Changing a nanobody's interface with ribosomal protein bS16c

The starting design is a nanobody that sits with all three CDR loops against small ribosomal subunit protein bS16c from Cyanophora paradoxa. The structures and every shift in binding are computed, and none has been checked by experiment.

Target: MVKLRLKRYGRKGQVTYRIVAMNNLSRRDGKAIEELGFYNPRTNESSLNIANIKRRIEQGAQPTNTVRYILAKANIL

Starting binder: AVQLQASGGGFVQPGGSLRLSCAASGFTDSILYSGWFRQAPGKEREFVSSIFGIVNYINYADSVKGRFTISRDNSKNTVYLQMNSLRAEDTATYYCAKEVLGPGGYISQYWGQGTQVTVSS

Structure prediction before any mutation:
């Protein structure tokens, strides 16, 4: 029941993104089990924890369509 | 209004060089992917090169590796394709495409108008 989601942070014009593992049964916003990556589109700074992303998926975590797109484009899946 | 403007095409001799530009304007959402594609008359459009902003992942078609280089300038929202050692088979209309992360996490694709590259002796 774990999902991999892309979460958006920051103000308009200063947005950053994080890939997080979240419990699908949780109804609280912002409660992540694990942070798996980040991306700052203004600076192009990014980091993906590829090993942990792959491990979560192998254990049954379900990436959202957006995360699936990112992993495919980054040649991780 | 969102616009992609591809430019820099022209006529060039074999062995010559050209630099294509794809300038983006009107985008309010994050551009995650920029790609170059080409189509010669009577052929299907084919992939040339791409850059994915997350992890800066760059890819090239085998036919252009070592001759073409993709790059970007974030301050100008512009992606470039430096084409060196041009050959007759590189003759095509070149198109740029971008993929954009919109509200709700949807990915939208945008295409520019083509720019003609002609390589002839």
């Amino acid at each position: 029941m774990v999902k991999l989601r892309l979460k958006r942070y920051g103000r308009k014009g200063q947005v950053t993104y994080r890939i997080v593992a979240m419990n699908n049964l949780s109804r609280r916003d912002g409660k992540a089990i694990e942070e798996l990556g980040f991306y700052n589109p203004r600076t192009n700074e990014s980091s993906l924890n590829i090993a942990n992303i792959k491990r979560r998926i192998e254990q049954g975590a379900q990436p959202t369509n957006t995360v699936r797109y990112i992993l495919a484009k980054a040649n991780i899946l | 209004a969102v616009q992609l403007q591809a430019s820099g095409g022209g006529f060039v001799q074999p062995g010559g060089s050209l630099r294509l530009s794809c300038a983006a304007s009107g985008f309010t959402d994050s551009i995650l992917y920029s790609g170059w594609f080409r189509q010669a008359p009577g052929k299907e459009r084919e992939f040339v090169s791409s850059i994915f902003g997350i992890v800066n992942y760059i890819n090239y078609a085998d036919s252009v590796k070592g001759r073409f280089t993709i790059s970007r300038d974030n301050s100008k929202n512009t992606v470039y394709l430096q084409m060196n050692s041009l050959r007759a088979e590189d003759t095509a209309t070149y198109y740029c495409a971008k993929e954009v992360l919109g509200p709700g996490g949807y990915i939208s694709q945008y295409w520019g108008q083509g720019t003609q590259v002609t390589v002839s002796s």

Numbering runs sequentially along each chain, with no antibody scheme. In CDR2, the binder's F52 rests on the target's helix at Y69, I70, K73 and A74, while I54 and V55 reach target strand residue L48. CDR1 meets target Y17, Y39, Y69 and K73, and CDR3 meets Y17, T66, Y69 and K73. Each design is compared with the parent, meaning the best design so far.

After G53→N/E99→D/I107→V, the binder is predicted to bind about as before. Binder N53 gains a hydrogen bond to target N44, and V107 stays on target Y69. The shorter D99 keeps Y69 too but loses the salt bridge to target K73. Gains and losses may cancel, and the parent stays.

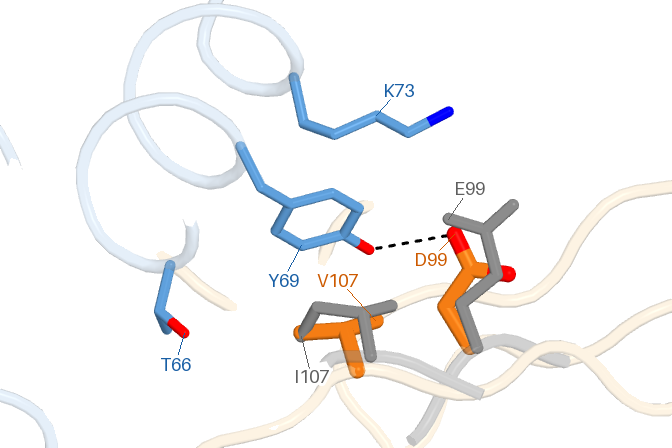
E99→D and I107→V by target T66, Y69 and K73, with old side chains gray, new ones orange and target residues blue. The close-ups each come from a single predicted structure, whose polar contacts are dashed; only those that persist from model to model count as bonds in the text.

Y57→T/G105→T/I107→M is next, and the result is a predicted looser binder than the parent. T57 lacks tyrosine's hydrogen bond to target N75, T105 reaches target L6, and M107 stays on Y69. Binder S30 also leaves target Y17. No single change can be blamed, and none is kept.

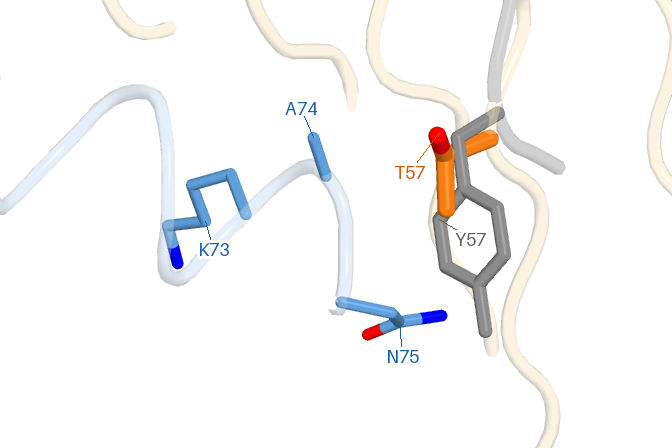
Y57→T by target K73, A74 and N75.

S30→V makes predicted binding no different. This CDR1 position trades its hydrogen bond to target Y17 for nonpolar contact with P41, while still leaning on the Y17 ring. The trade looks even, so serine stays.

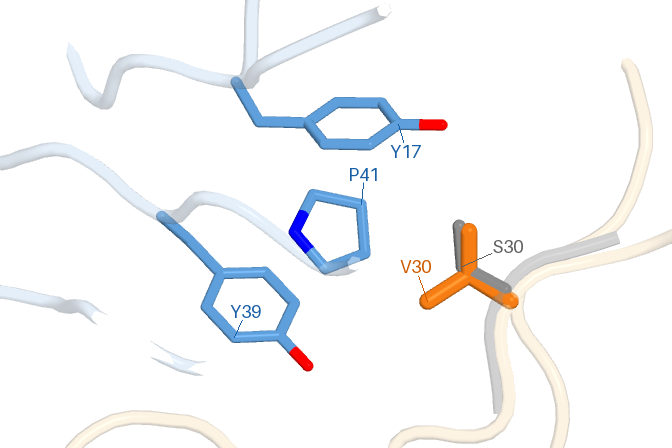
S30→V by target Y17, Y39 and P41.

Per the model, I31→M probably lowers affinity sharply. Binder I31 only grazes target Y39, yet with methionine the complex cannot be placed reliably. The contacts don't explain this, though the branched isoleucine may help shape CDR1. The change is dropped.

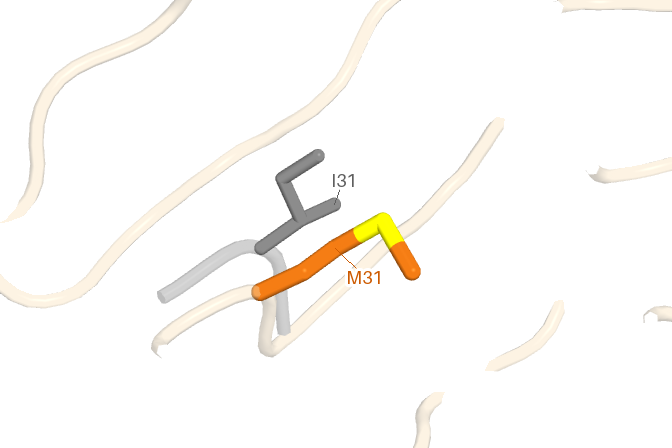
I31→M, with no target residue near enough to draw.

When it comes to G105→H, predicted binding gets worse. This CDR3 position keeps its backbone hydrogen bond to target T66, and the ring adds contact with L6 and T66, while binder L32 loses target Y69. A polar ring may be a poor partner for L6, and the parent stands.

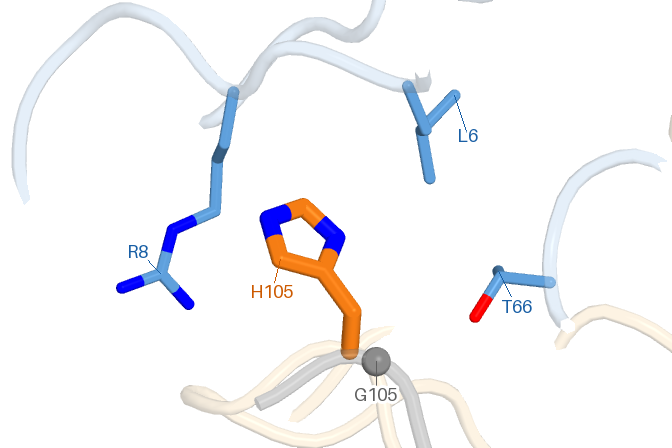
G105→H by target L6, R8 and T66.

After G105→L, the binder is predicted to bind more tightly. Leucine keeps the backbone bond to target T66 and lies against L6, R8 and Y17 on the target's strands. Histidine and threonine reached only L6 of that patch, so leucine's nonpolar shape seems to cover it better. This becomes the parent.

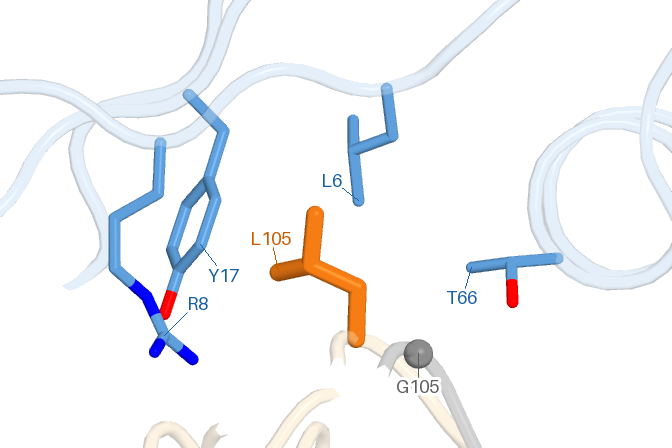
G105→L by target L6, R8, Y17 and T66.

The next design carries S30→P/V55→L/E99→D, and it is predicted to be a tighter binder than the parent. P30 stays against target Y17 and P41 without serine's hydrogen bond, and may stiffen CDR1. L55 holds target L48 and the backbone bond to S46 but leaves A74, and D99 again gives up the K73 salt bridge. Binder I107 gains target T66. The contacts don't reveal which change helps, and all three carry forward.

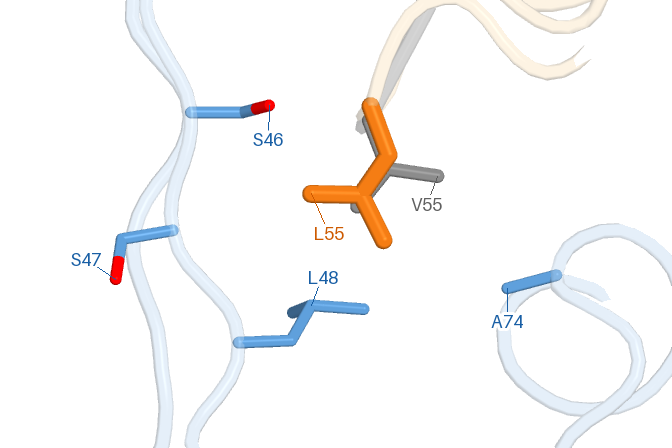
V55→L by target S46, S47, L48 and A74.

L55→G makes predicted binding much weaker. Position 55 lets go of target S46 and L48, the binder shifts, and its I54 comes off target Y39, L48 and I70. Removing the side chain and loosening the backbone probably unseats this stretch of CDR2. Leucine stays.

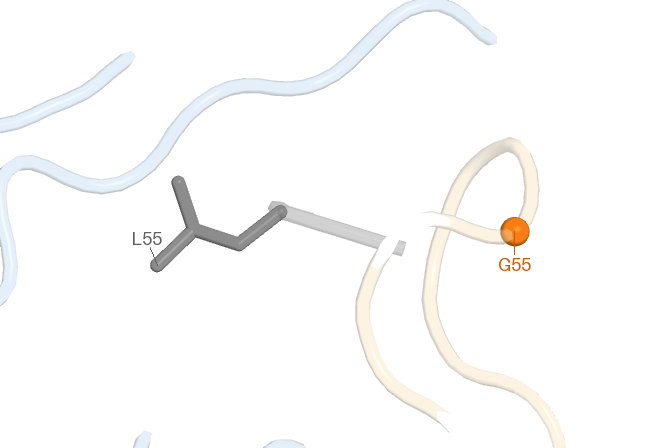
L55→G, with the old binder laid onto the new pose and no target residue near enough to draw.

Per the model, Y57→I probably boosts affinity. Tyrosine touched and hydrogen-bonded to target N75, whereas isoleucine sits on A74, and binder F52 regains target Y69. A compact nonpolar group may suit alanine's methyl better than a polar one does. The new parent carries I57.

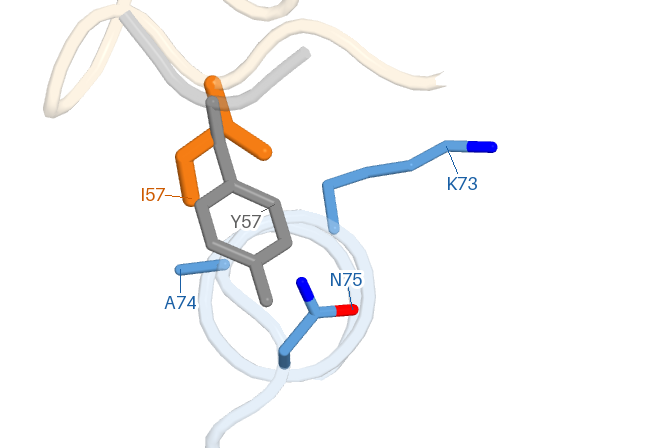
Y57→I by target K73, A74 and N75.

With L55→W, predicted binding gets much worse. The indole spreads over target I19, F38, S46, S47, L48 and I70, with hydrogen bonds to the backbone of F38 and S47. But position 55 loses its own backbone bond to S46, binder I54 loses L48, and CDR1 gives up contacts with target P41 and Y39. The bulky ring seems to displace its neighbours, and it is not kept.

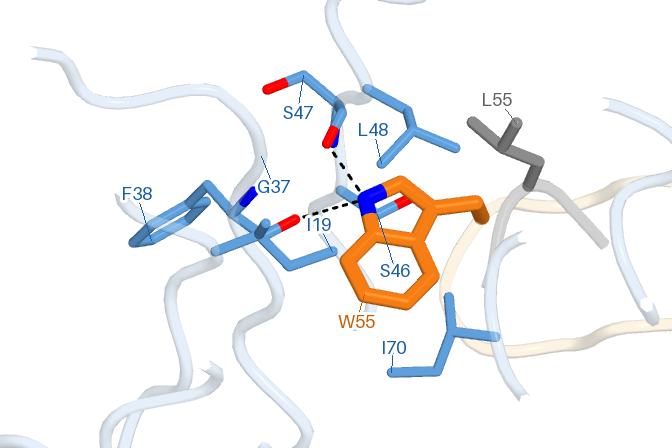
L55→W by target I19, G37, F38, S46, S47, L48 and I70.

After Y33→Q/I54→V/L55→V, the binder is expected to bind far more loosely. In the parent, Y33 lies on target K73, I54 on Y39, L48 and I70, and L55 on L48. Shrinking them together may remove too much central packing, but there is no dependable structure in which to check. The parent stands.

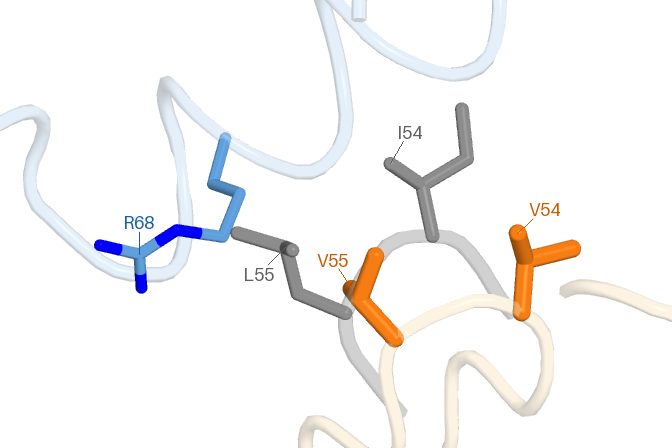
L55→V and I54→V by target R68, with the old binder laid onto the new pose.

Next is G102→Y, which is predicted to bind about as tightly as the parent. The tyrosine finds no lasting partner, and the backbone hydrogen bonds from binder positions 102 and 103 to target R8 disappear, apparently at little cost. Glycine stays.

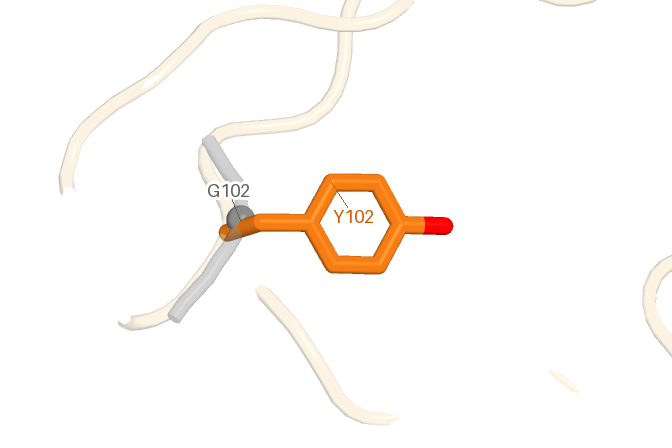
G102→Y, with no target residue near enough to draw.

P103→Q makes no real difference to predicted binding. Either residue bonds to target R8 through its backbone, which may be why the side chain matters little. Binder G102 loses its own bond to R8, and the parent is retained.

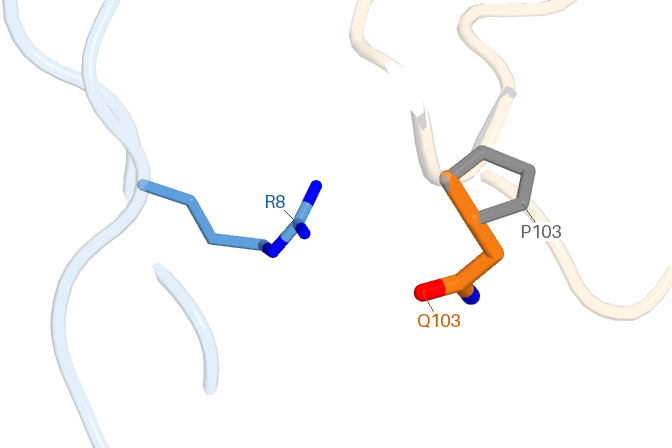
P103→Q by target R8.

Per the model, F52→W/D99→S/L105→Y probably lowers affinity greatly. The changes enlarge the ring on the target helix, remove the acid that bonds to target Y69, and put an aromatic where leucine met L6, R8 and Y17. Crowding is plausible, but the predicted placement is too uncertain to single out a cause. None is kept.

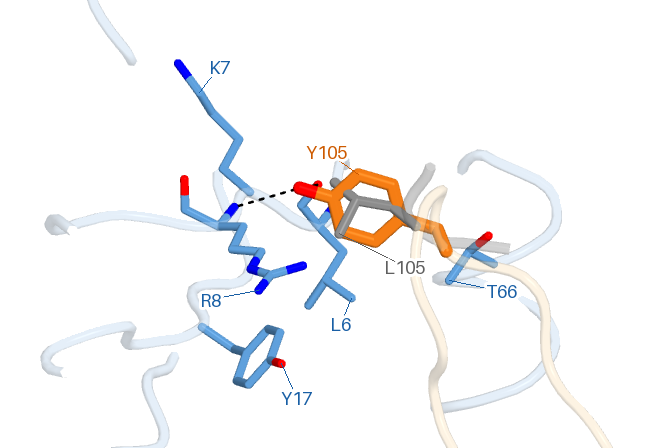
L105→Y by target L6, K7, R8, Y17 and T66.

When it comes to L55→V/N56→G/L105→G, predicted binding gets much worse. V55 preserves the contacts with target S46 and L48, but G56 loses a hydrogen bond to N44, and G105 uncovers L6, R8 and Y17. Since leucine at 105 helped on its own, its removal probably explains part of the drop. The parent stays.

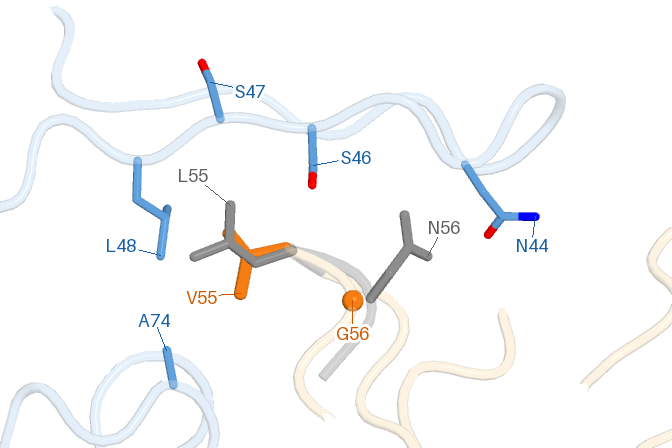
L55→V and N56→G by target N44, S46, S47, L48 and A74.

After L55→V/I57→Y/D99→E, the binder is predicted to bind slightly more loosely. All three restore starting residues. V55 still touches target L48, Y57 recovers its hydrogen bond to N75, and E99 its salt bridge to K73. These polar links bring no net gain here, perhaps because water competes for them, so the parent is kept.

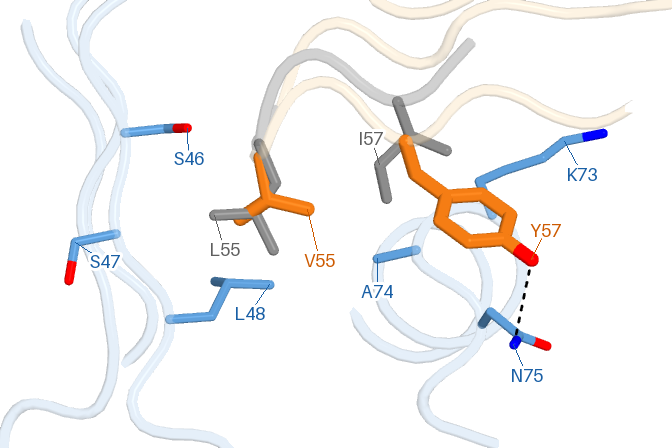
L55→V and I57→Y by target S46, S47, L48, K73, A74 and N75.

The next change is L55→Y, and it gives a predicted looser binder than the parent. Tyrosine keeps the backbone bond to target S46, lies along S46 to L48, and hydrogen-bonds to the L48 backbone. As with tryptophan, though, binder I54 loses L48, and here F52 also loses target Y69. An aromatic again seems too bulky, so leucine stays.

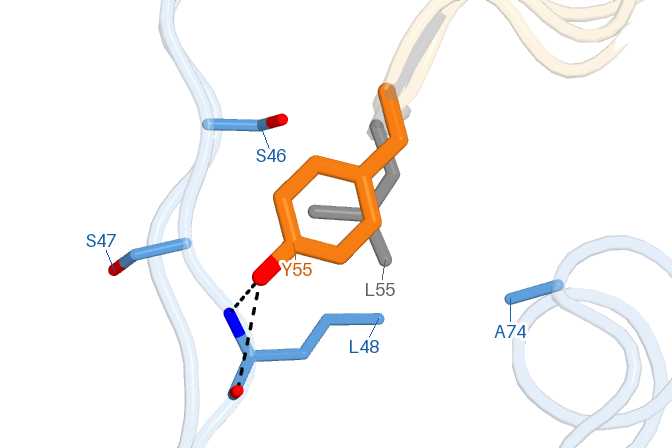
L55→Y by target S46, S47, L48 and A74.

The best design overall carries S30→P/V55→L/Y57→I/E99→D/G105→L. It is predicted to bind far better than the start, with a confidently modelled interface.

Final binder: AVQLQASGGGFVQPGGSLRLSCAASGFTDPILYSGWFRQAPGKEREFVSSIFGILNIINYADSVKGRFTISRDNSKNTVYLQMNSLRAEDTATYYCAKDVLGPGLYISQYWGQGTQVTVSS

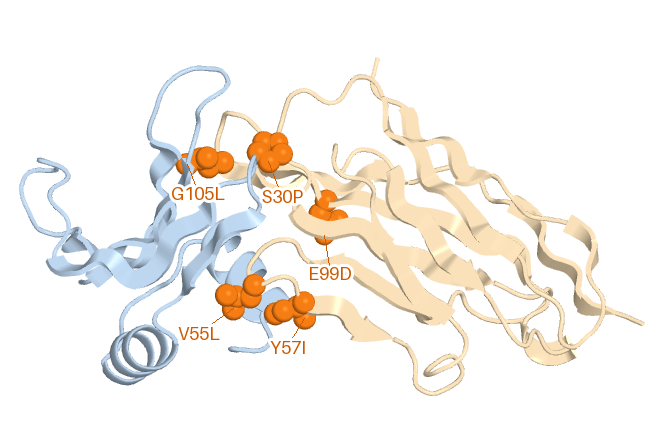
The final complex, with the target pale blue, the binder pale orange and side chains that differ from the start as orange spheres.

The predictions favor a binder with a closely fitted nonpolar centre: F52 on the target helix, I54 against target Y39, L48 and I70, and L55 on L48 with its backbone bonded to S46. Medium aliphatic side chains also suit the flanks, where the clearest single gains come from L105 over target L6, R8 and Y17 and from I57 on A74. Binder position 30 accepts serine, valine or proline beside target Y17. An acid at 99 bonds to target Y69 with no apparent need for the K73 salt bridge, and binder positions 102 and 103 tolerate the changes tried.

The predictions argue against glycine or large aromatics at binder position 55, histidine at 105, methionine at 31, and shrinking 33, 54 and 55 together. They favor side chains that fill their own patch and leave their neighbours seated, even over ones that touch more of the target.